The target was a 2Fe-2S ferredoxin from Bacteria candidate phyla.

Target sequence: MGQEDEAVWTRVCRADEVPANGMKAFAVGGTSVLIVHTGAEFVAFQAMCPHEAIPLEQGIHDGCLLTCLEHTWQFDLKTGAPVGEAEEGLTGYRLREEGGAIYVALE

Starting minibinder sequence: SREEAERLARLIEEDIAAMRELLRLMDEAARIGSPGARRAGRRYRRQFHRHFRSAVRSLHRFQEVAPELEGTAQNFTRILTALIYELNQ

The predicted pose of the binder on its target:
Amino acid sequence: MGQEDEAVWTRVCRADEVPANGMKAFAVGGTSVLIVHTGAEFVAFQAMCPHEAIPLEQGIHDGCLLTCLEHTWQFDLKTGAPVGEAEEGLTGYRLREEGGAIYVALE
Amino acid sequence: SREEAERLARLIEEDIAAMRELLRLMDEAARIGSPGARRAGRRYRRQFHRHFRSAVRSLHRFQEVAPELEGTAQNFTRILTALIYELNQ
Repeated sequence: MGQEDEAVWTRVCRADEVPANGMKAFAVGGTSVLIVHTGAEFVAFQAMCPHEAIPLEQGIHDGCLLTCLEHTWQFDLKTGAPVGEAEEGLTGYRLREEGGAIYVALE
Repeated sequence: SREEAERLARLIEEDIAAMRELLRLMDEAARIGSPGARRAGRRYRRQFHRHFRSAVRSLHRFQEVAPELEGTAQNFTRILTALIYELNQ
């Protein structure tokens, strides 16, 4: 199947606002997006835990698993898939880095 | 400051030690399996989560006061992540 080129890319932040191994949530067009630097790449997800409205940026990640602070649901950072006792995964967003800025497709 | 970072690291280590002991106690409670043991196990699980949250808050503060100690922070993160993974297996 063909690639999707029609995405609306929304600017989120400068890349240097999320240092290696860090993560931070940003308000973008009426929603919130979590930008994670896994140590190797940037990935983007919903900012709130799917269990309850707990900001995922308050947790920790080791480059492979993201752990929510409050109820300790864990998610695979490559796919957003739930791990262990987590019952739902994270919505992920396509991301590109261009000109020192990070863009996401919010669809 | 360096002194504050050292205190935070000790607090994190204490929380990790407590979490490991609580995992042991939960395993023992599960082996016993009585209604009283199951209640105690649930209490140990709540205590484990309290220590996790405390450790994570200390870790975030540690990263703020000693950003140059990335390796130490990453090591704590790996340990805490693994302990939660173990709990939920």

All structures and outcomes described here were predicted by a model, and none was measured in an experiment.

## Position 43

The first variant changed R to K at position 43, in helix 2 of the binder, where the arginine had no lasting contact with the target. The change was predicted to be neutral, and the starting design remained the incumbent. K43 also stayed clear of the target, which probably explained why either basic residue served.

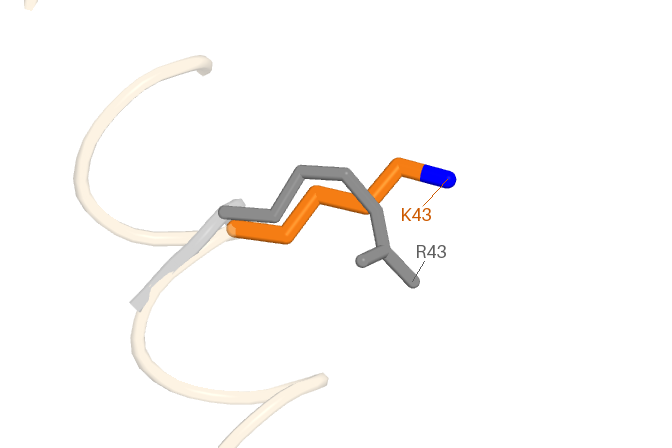
R to K at position 43, with the old side chain gray and the new one orange; target residues, blue in close-ups, are too distant to appear here. The close-ups each come from a single predicted structure, whose polar contacts are dashed; the text follows the consensus of the predictions, so the two can differ.

## Positions 45 and 52

Two changes were combined in helix 2, R to N at position 45 and F to N at position 52. R45 had formed a salt bridge with target E85, while F52 lay against target I60, T67, L69 and T72. The modelled interaction got weaker. N45 made no steady contact, and N52 only grazed L69 and T72. Losing either the charge pair or the ring's nonpolar surface could have been responsible.

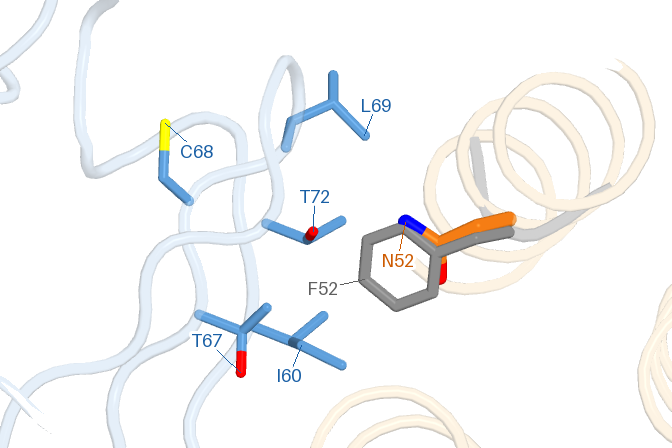
F to N at position 52, with target I60, T67, C68, L69 and T72.

## Position 57

Binder R57 just brushed target L69. Changing R to K at position 57 was predicted to be harmless, though no improvement. The lysine kept both the positive charge and the glancing contact, so the interface presumably saw little difference.

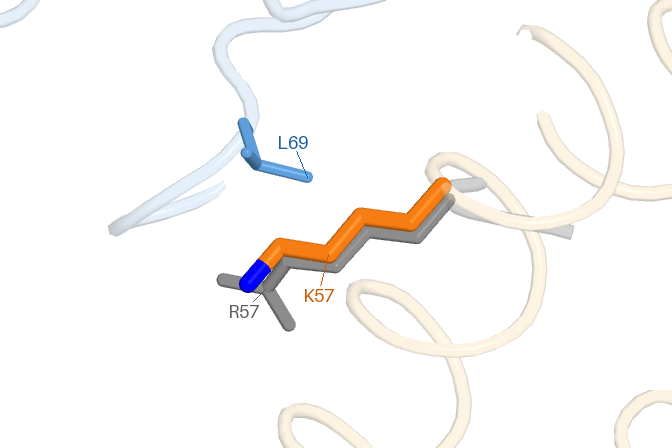
R to K at position 57, beside target L69.

## Position 56

The next variant changed V to F at position 56, where the valine rested on target I60 and L69. This was predicted to destabilize the complex severely. F56 kept those partners and reached target Q58 and G59, but its neighbours lost packing: binder F52 with target T67, R53 with L69, and H60 with Q58. The ring seemed too bulky to let helix 2 sit closely.

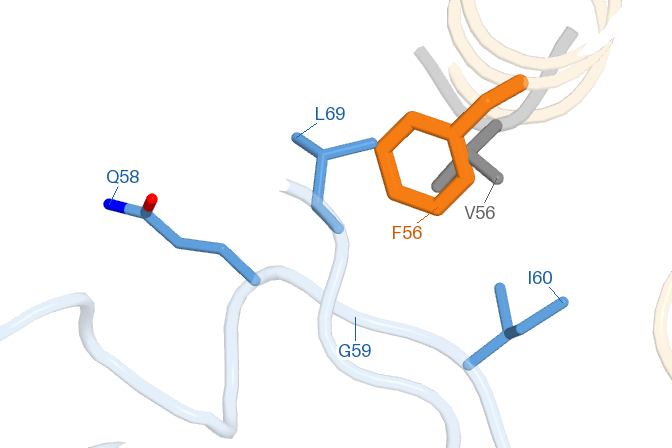
V to F at position 56, with target Q58, G59, I60 and L69.

## Positions 52 and 70

F to L at position 52 was paired with E to N at position 70, in helix 3. F52 had covered target I60, T67, L69 and T72, whereas binder E70 only skimmed target A20. The pair was predicted to be strongly deleterious. L52 held only L69, which lost its packing with binder R53, and N70 lightly touched target A20 and N21. Binder N88 gained a hydrogen bond to target T72. The missing ring was the likelier cause, although its effect was not isolated.

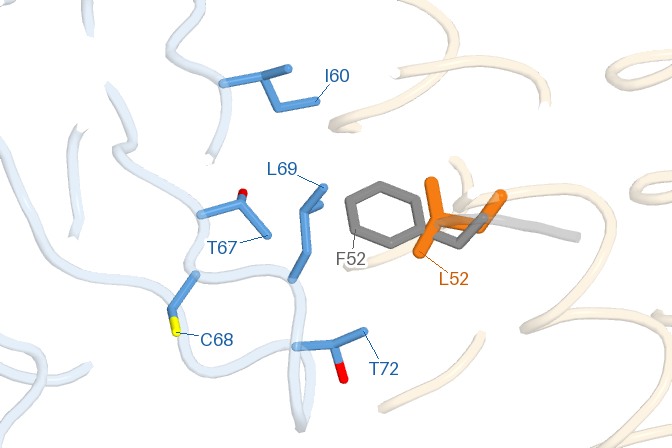
F to L at position 52, with target I60, T67, C68, L69 and T72.

## Positions 84 and 85

In helix 3, I to L at position 84 accompanied Y to A at position 85. I84 had contacted target T67, T72 and Q74, and Y85 had leaned on target V83. The modelled interaction became much weaker. L84 no longer reached Q74, and A85 had no steady partner. Binder T81 also lost its packing with target D62 and L65 and its backbone hydrogen bond to Q74. Despite some new contacts on helix 2, the changes together appeared to loosen this stretch of helix 3.

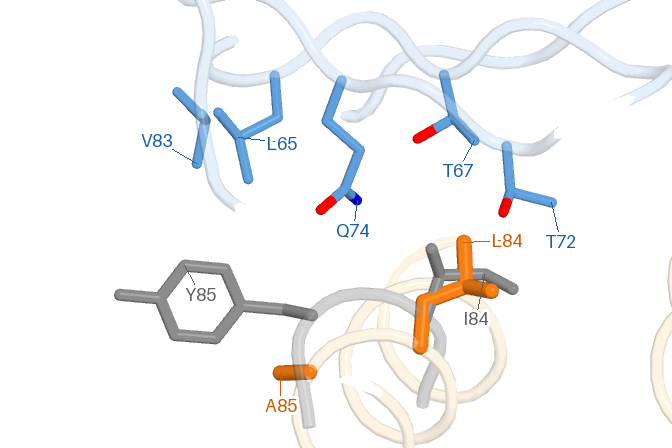
I to L at position 84 and Y to A at position 85, with target L65, T67, T72, Q74 and V83.

## Position 70

Changing E to K at position 70 reversed the charge of a binder residue in marginal contact with target A20. The modelled interaction was essentially unchanged, and the incumbent stood. K70 made no persistent contact, suggesting that charge mattered little at this peripheral site.

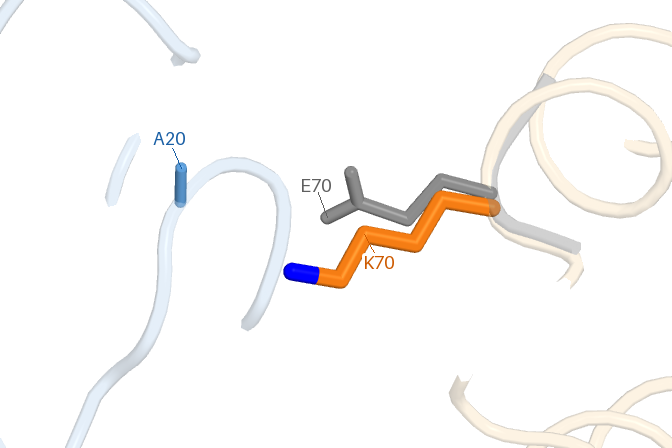
E to K at position 70, near target A20.

## Positions 59 and 81

This variant carried L to Y at position 59 and T to I at position 81. L59 had scarcely reached target I60; T81 sat against target D62 and L65, with its backbone hydrogen bonded to Q74. The combination was predicted to be harmful. Y59 settled on I60, and I81 contacted target I60, H61, D62 and L65, but the bond to Q74 disappeared and binder T77 lost I60. The larger side chains may have displaced interactions more useful than those they added.

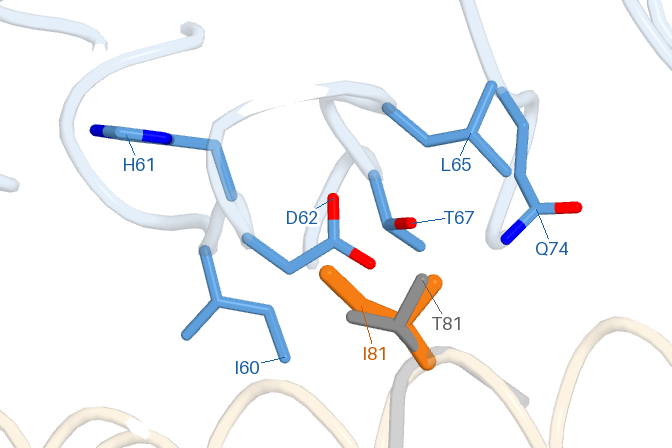
T to I at position 81, with target I60, H61, D62, L65, T67 and Q74.

## Positions 52 and 53

F to L at position 52 was next combined with R to K at position 53. F52 had spanned target I60, T67, L69 and T72, and R53 lay along target L69 and E70. A large destabilization of the complex was predicted. L52 again retained only L69, K53 made just faint contact with the arginine's partners, and binder H49 came away from T72, although N88 gained a hydrogen bond there. Both L52 variants thus suggested that leucine could not cover the patch as a broad, flat ring did.

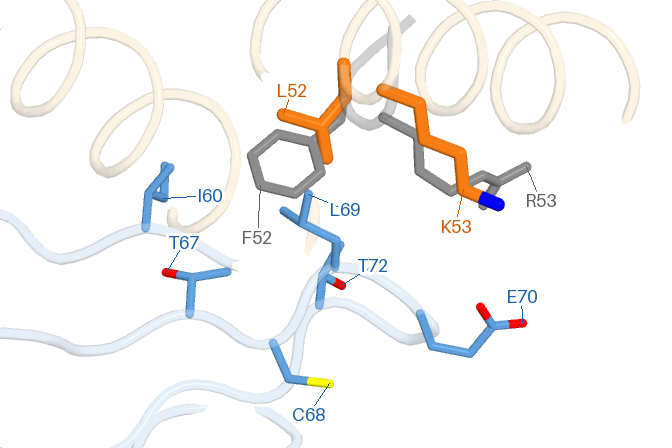
F to L at position 52 and R to K at position 53, with target I60, T67, C68, L69, E70 and T72.

## Position 85

The change of Y to R at position 85 replaced the tyrosine resting on target V83. It was predicted to be deleterious. R85 lay against target L65 and Q74 instead. A flexible, charged side chain was probably a poorer match than an aromatic ring for the nonpolar valine.

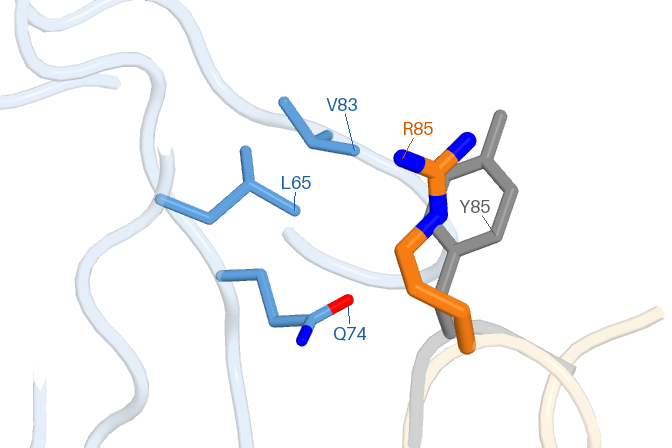
Y to R at position 85, with target L65, Q74 and V83.

## Positions 49 and 75

H to Q at position 49 was introduced with N to S at position 75. H49 had packed against target T72, while N75 had no regular target partner. The pair was predicted to be beneficial, and this variant became the incumbent. Q49 hydrogen bonded to T72, and binder R53 gained a hydrogen bond to the backbone of target E70. Because S75 remained out of contact, the flexible glutamine amide was the more plausible source of the gain, but neither change was tested alone.

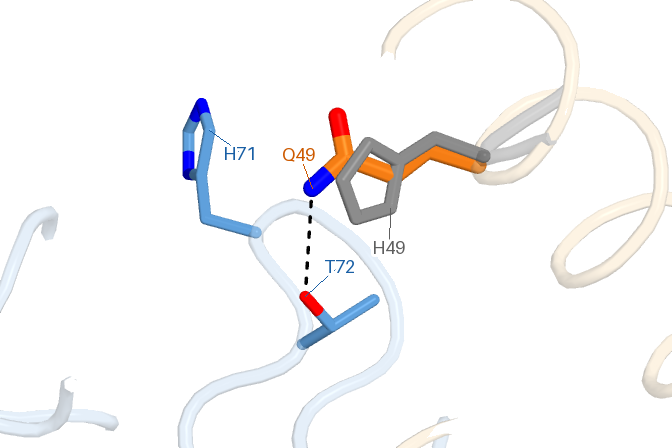
H to Q at position 49, with target H71 and T72.

## Position 84

With Q49 and S75 carried forward, I to V at position 84 shortened a side chain touching target T67, T72 and Q74. The modelled interaction got stronger, and the variant took over as the incumbent. V84 preserved these contacts, and binder L80 now packed against target I60. Removing one carbon while keeping a nonpolar, beta-branched shape may have let helix 3 settle more snugly.

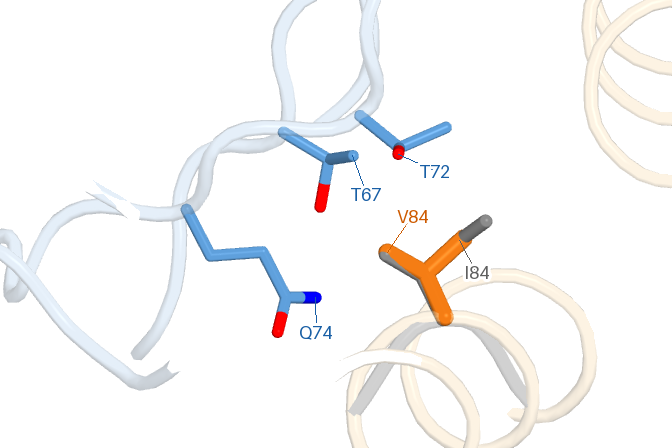
I to V at position 84, with target T67, T72 and Q74.

## Positions 52 and 53 revisited

Here F to V at position 52 was joined by R to H at position 53. F52 had contacted target I60, T67, L69 and T72, and R53 touched target L69 and E70 while bonding to the E70 backbone. Together the changes were predicted to be very harmful. V52 reached only T72, and H53 only L69. Both replacements were apparently too short to span the original surface, though their shares of the loss could not be separated.

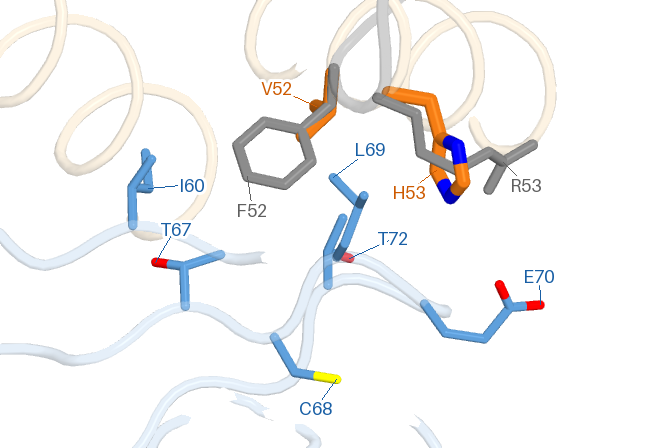
F to V at position 52 and R to H at position 53, with target I60, T67, C68, L69, E70 and T72.

## Positions 59 and 85

L to F at position 59 was tried with Y to R at position 85. The leucine had grazed target I60, and the tyrosine had covered target V83. The predicted effect was neutral, so neither was retained. F59 packed against I60, R85 only brushed target L65 and Q74, and binder T77 lost target I60 and D62. Since R85 alone had been predicted to be harmful, either F59 or the changes already in the incumbent may have offset its cost.

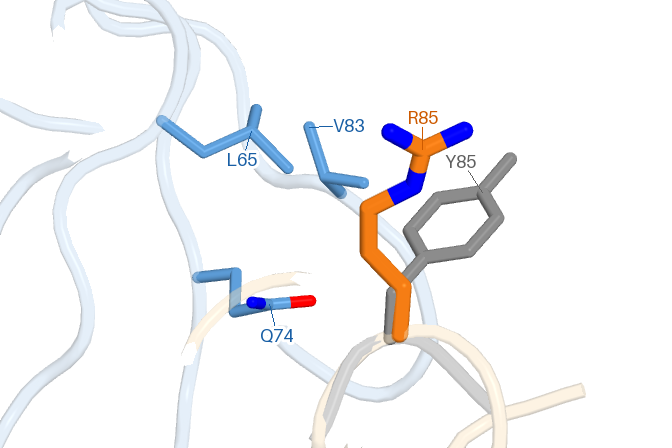
Y to R at position 85, shown with target L65, Q74 and V83.

## Position 81

The change of T to S at position 81 removed a methyl group from a residue that touched target D62 and L65 and bonded through its backbone to Q74. It was predicted to be harmless, and the incumbent was kept. S81 held on to D62 and the Q74 bond and added a hydrogen bond to D62. That gain perhaps balanced the packing lost with L65 and between binder L80 and target I60.

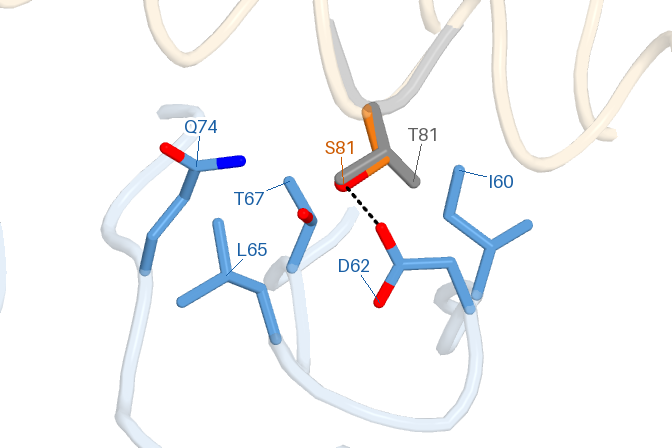
T to S at position 81, with target I60, D62, L65, T67 and Q74.

## Position 56 revisited

V to F at position 56 was repeated in the current incumbent, where the valine still contacted target I60 and L69. Once more the modelled interaction weakened greatly. The ring extended to target Q58 and G59, while binder H60 lost its hydrogen bond to the G59 backbone. Binder R53 and L80 also stopped packing against target E70 and I60, respectively. The same outcome in two backgrounds supported crowding as the explanation.

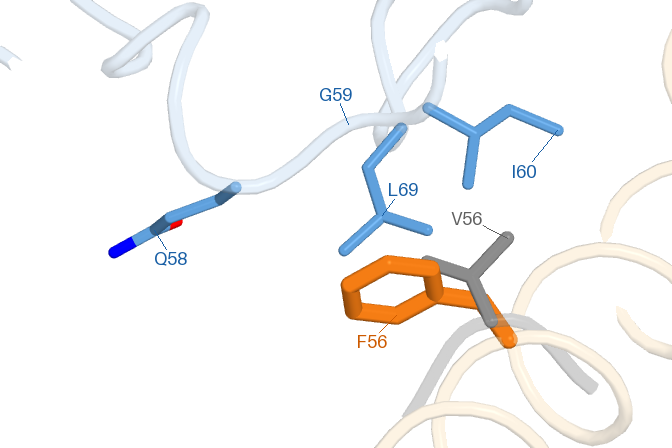
V to F at position 56, shown with target Q58, G59, I60 and L69.

## Positions 53 and 84

This variant combined R to E at position 53 with V to T at position 84. R53 had engaged target L69 and E70, including the E70 backbone, and V84 had touched target T67, T72 and Q74. The pair was predicted to destabilize the complex. E53 kept L69 but lost the backbone bond and placed its negative charge near E70. T84 exchanged packing with Q74 for a hydrogen bond. Charge repulsion was a likely cause, although partly burying a hydroxyl could also have contributed.

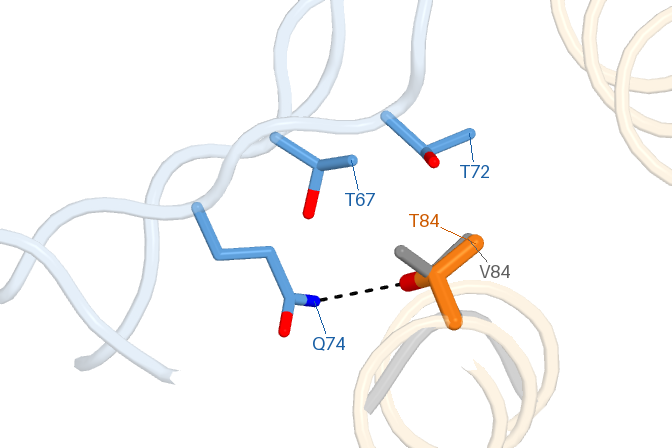
V to T at position 84, with target T67, T72 and Q74.

## Position 81 revisited

T to L at position 81 replaced the threonine that lay against target D62 and L65 with its backbone bonded to Q74. The change was predicted to be highly deleterious. L81 contacted target I60, H61 and D62, losing both L65 and the Q74 bond. Isoleucine had also lost that bond whereas serine had kept it, suggesting that only a small side chain let the backbone approach Q74.

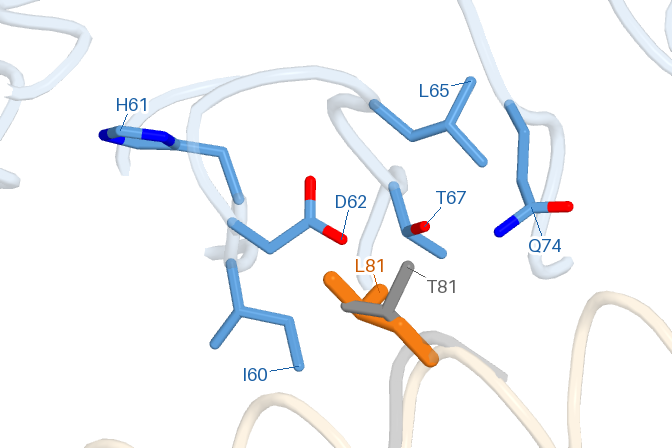
T to L at position 81, with target I60, H61, D62, L65, T67 and Q74.

## What the predictions favored

The best design overall carried H to Q at position 49, N to S at position 75 and I to V at position 84. It was predicted to form a more stable complex than the starting design, and its interface was modelled with confidence.

Final sequence: SREEAERLARLIEEDIAAMRELLRLMDEAARIGSPGARRAGRRYRRQFQRHFRSAVRSLHRFQEVAPELEGTAQSFTRILTALVYELNQ

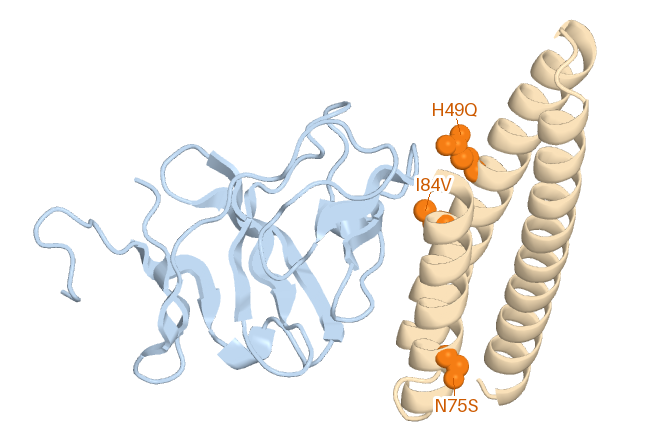
The final complex, with the target pale blue, the binder pale orange and the side chains that differ from the start as orange spheres.

On binder helix 2, the predictions favored an aromatic F52 across target I60, T67, L69 and T72, with a compact, nonpolar V56 beside it. Every variant lacking F52 fared worse, although each carried a second change. Polar residues surrounded this core: binder R45 paired with target E85, Q49 bonded to target T72 and the H71 backbone, and R53 and H60 bonded to the backbones of target E70 and G59.

On helix 3, they favored a small hydroxyl-bearing residue at position 81, valine at 84 and, less firmly, tyrosine at 85 against target V83. Binder T77 and L80 added packing with target I60, and N88 met target T72 and E85. Lysine was tolerated at the peripheral binder positions 43, 57 and 70.

The predictions argued against bulk at positions 56 and 81, smaller side chains at 52, and probably a negative charge at 53. Overall, they favored side chains sized to preserve their neighbours' packing and hydrogen bonds over larger ones that simply reached more of the target.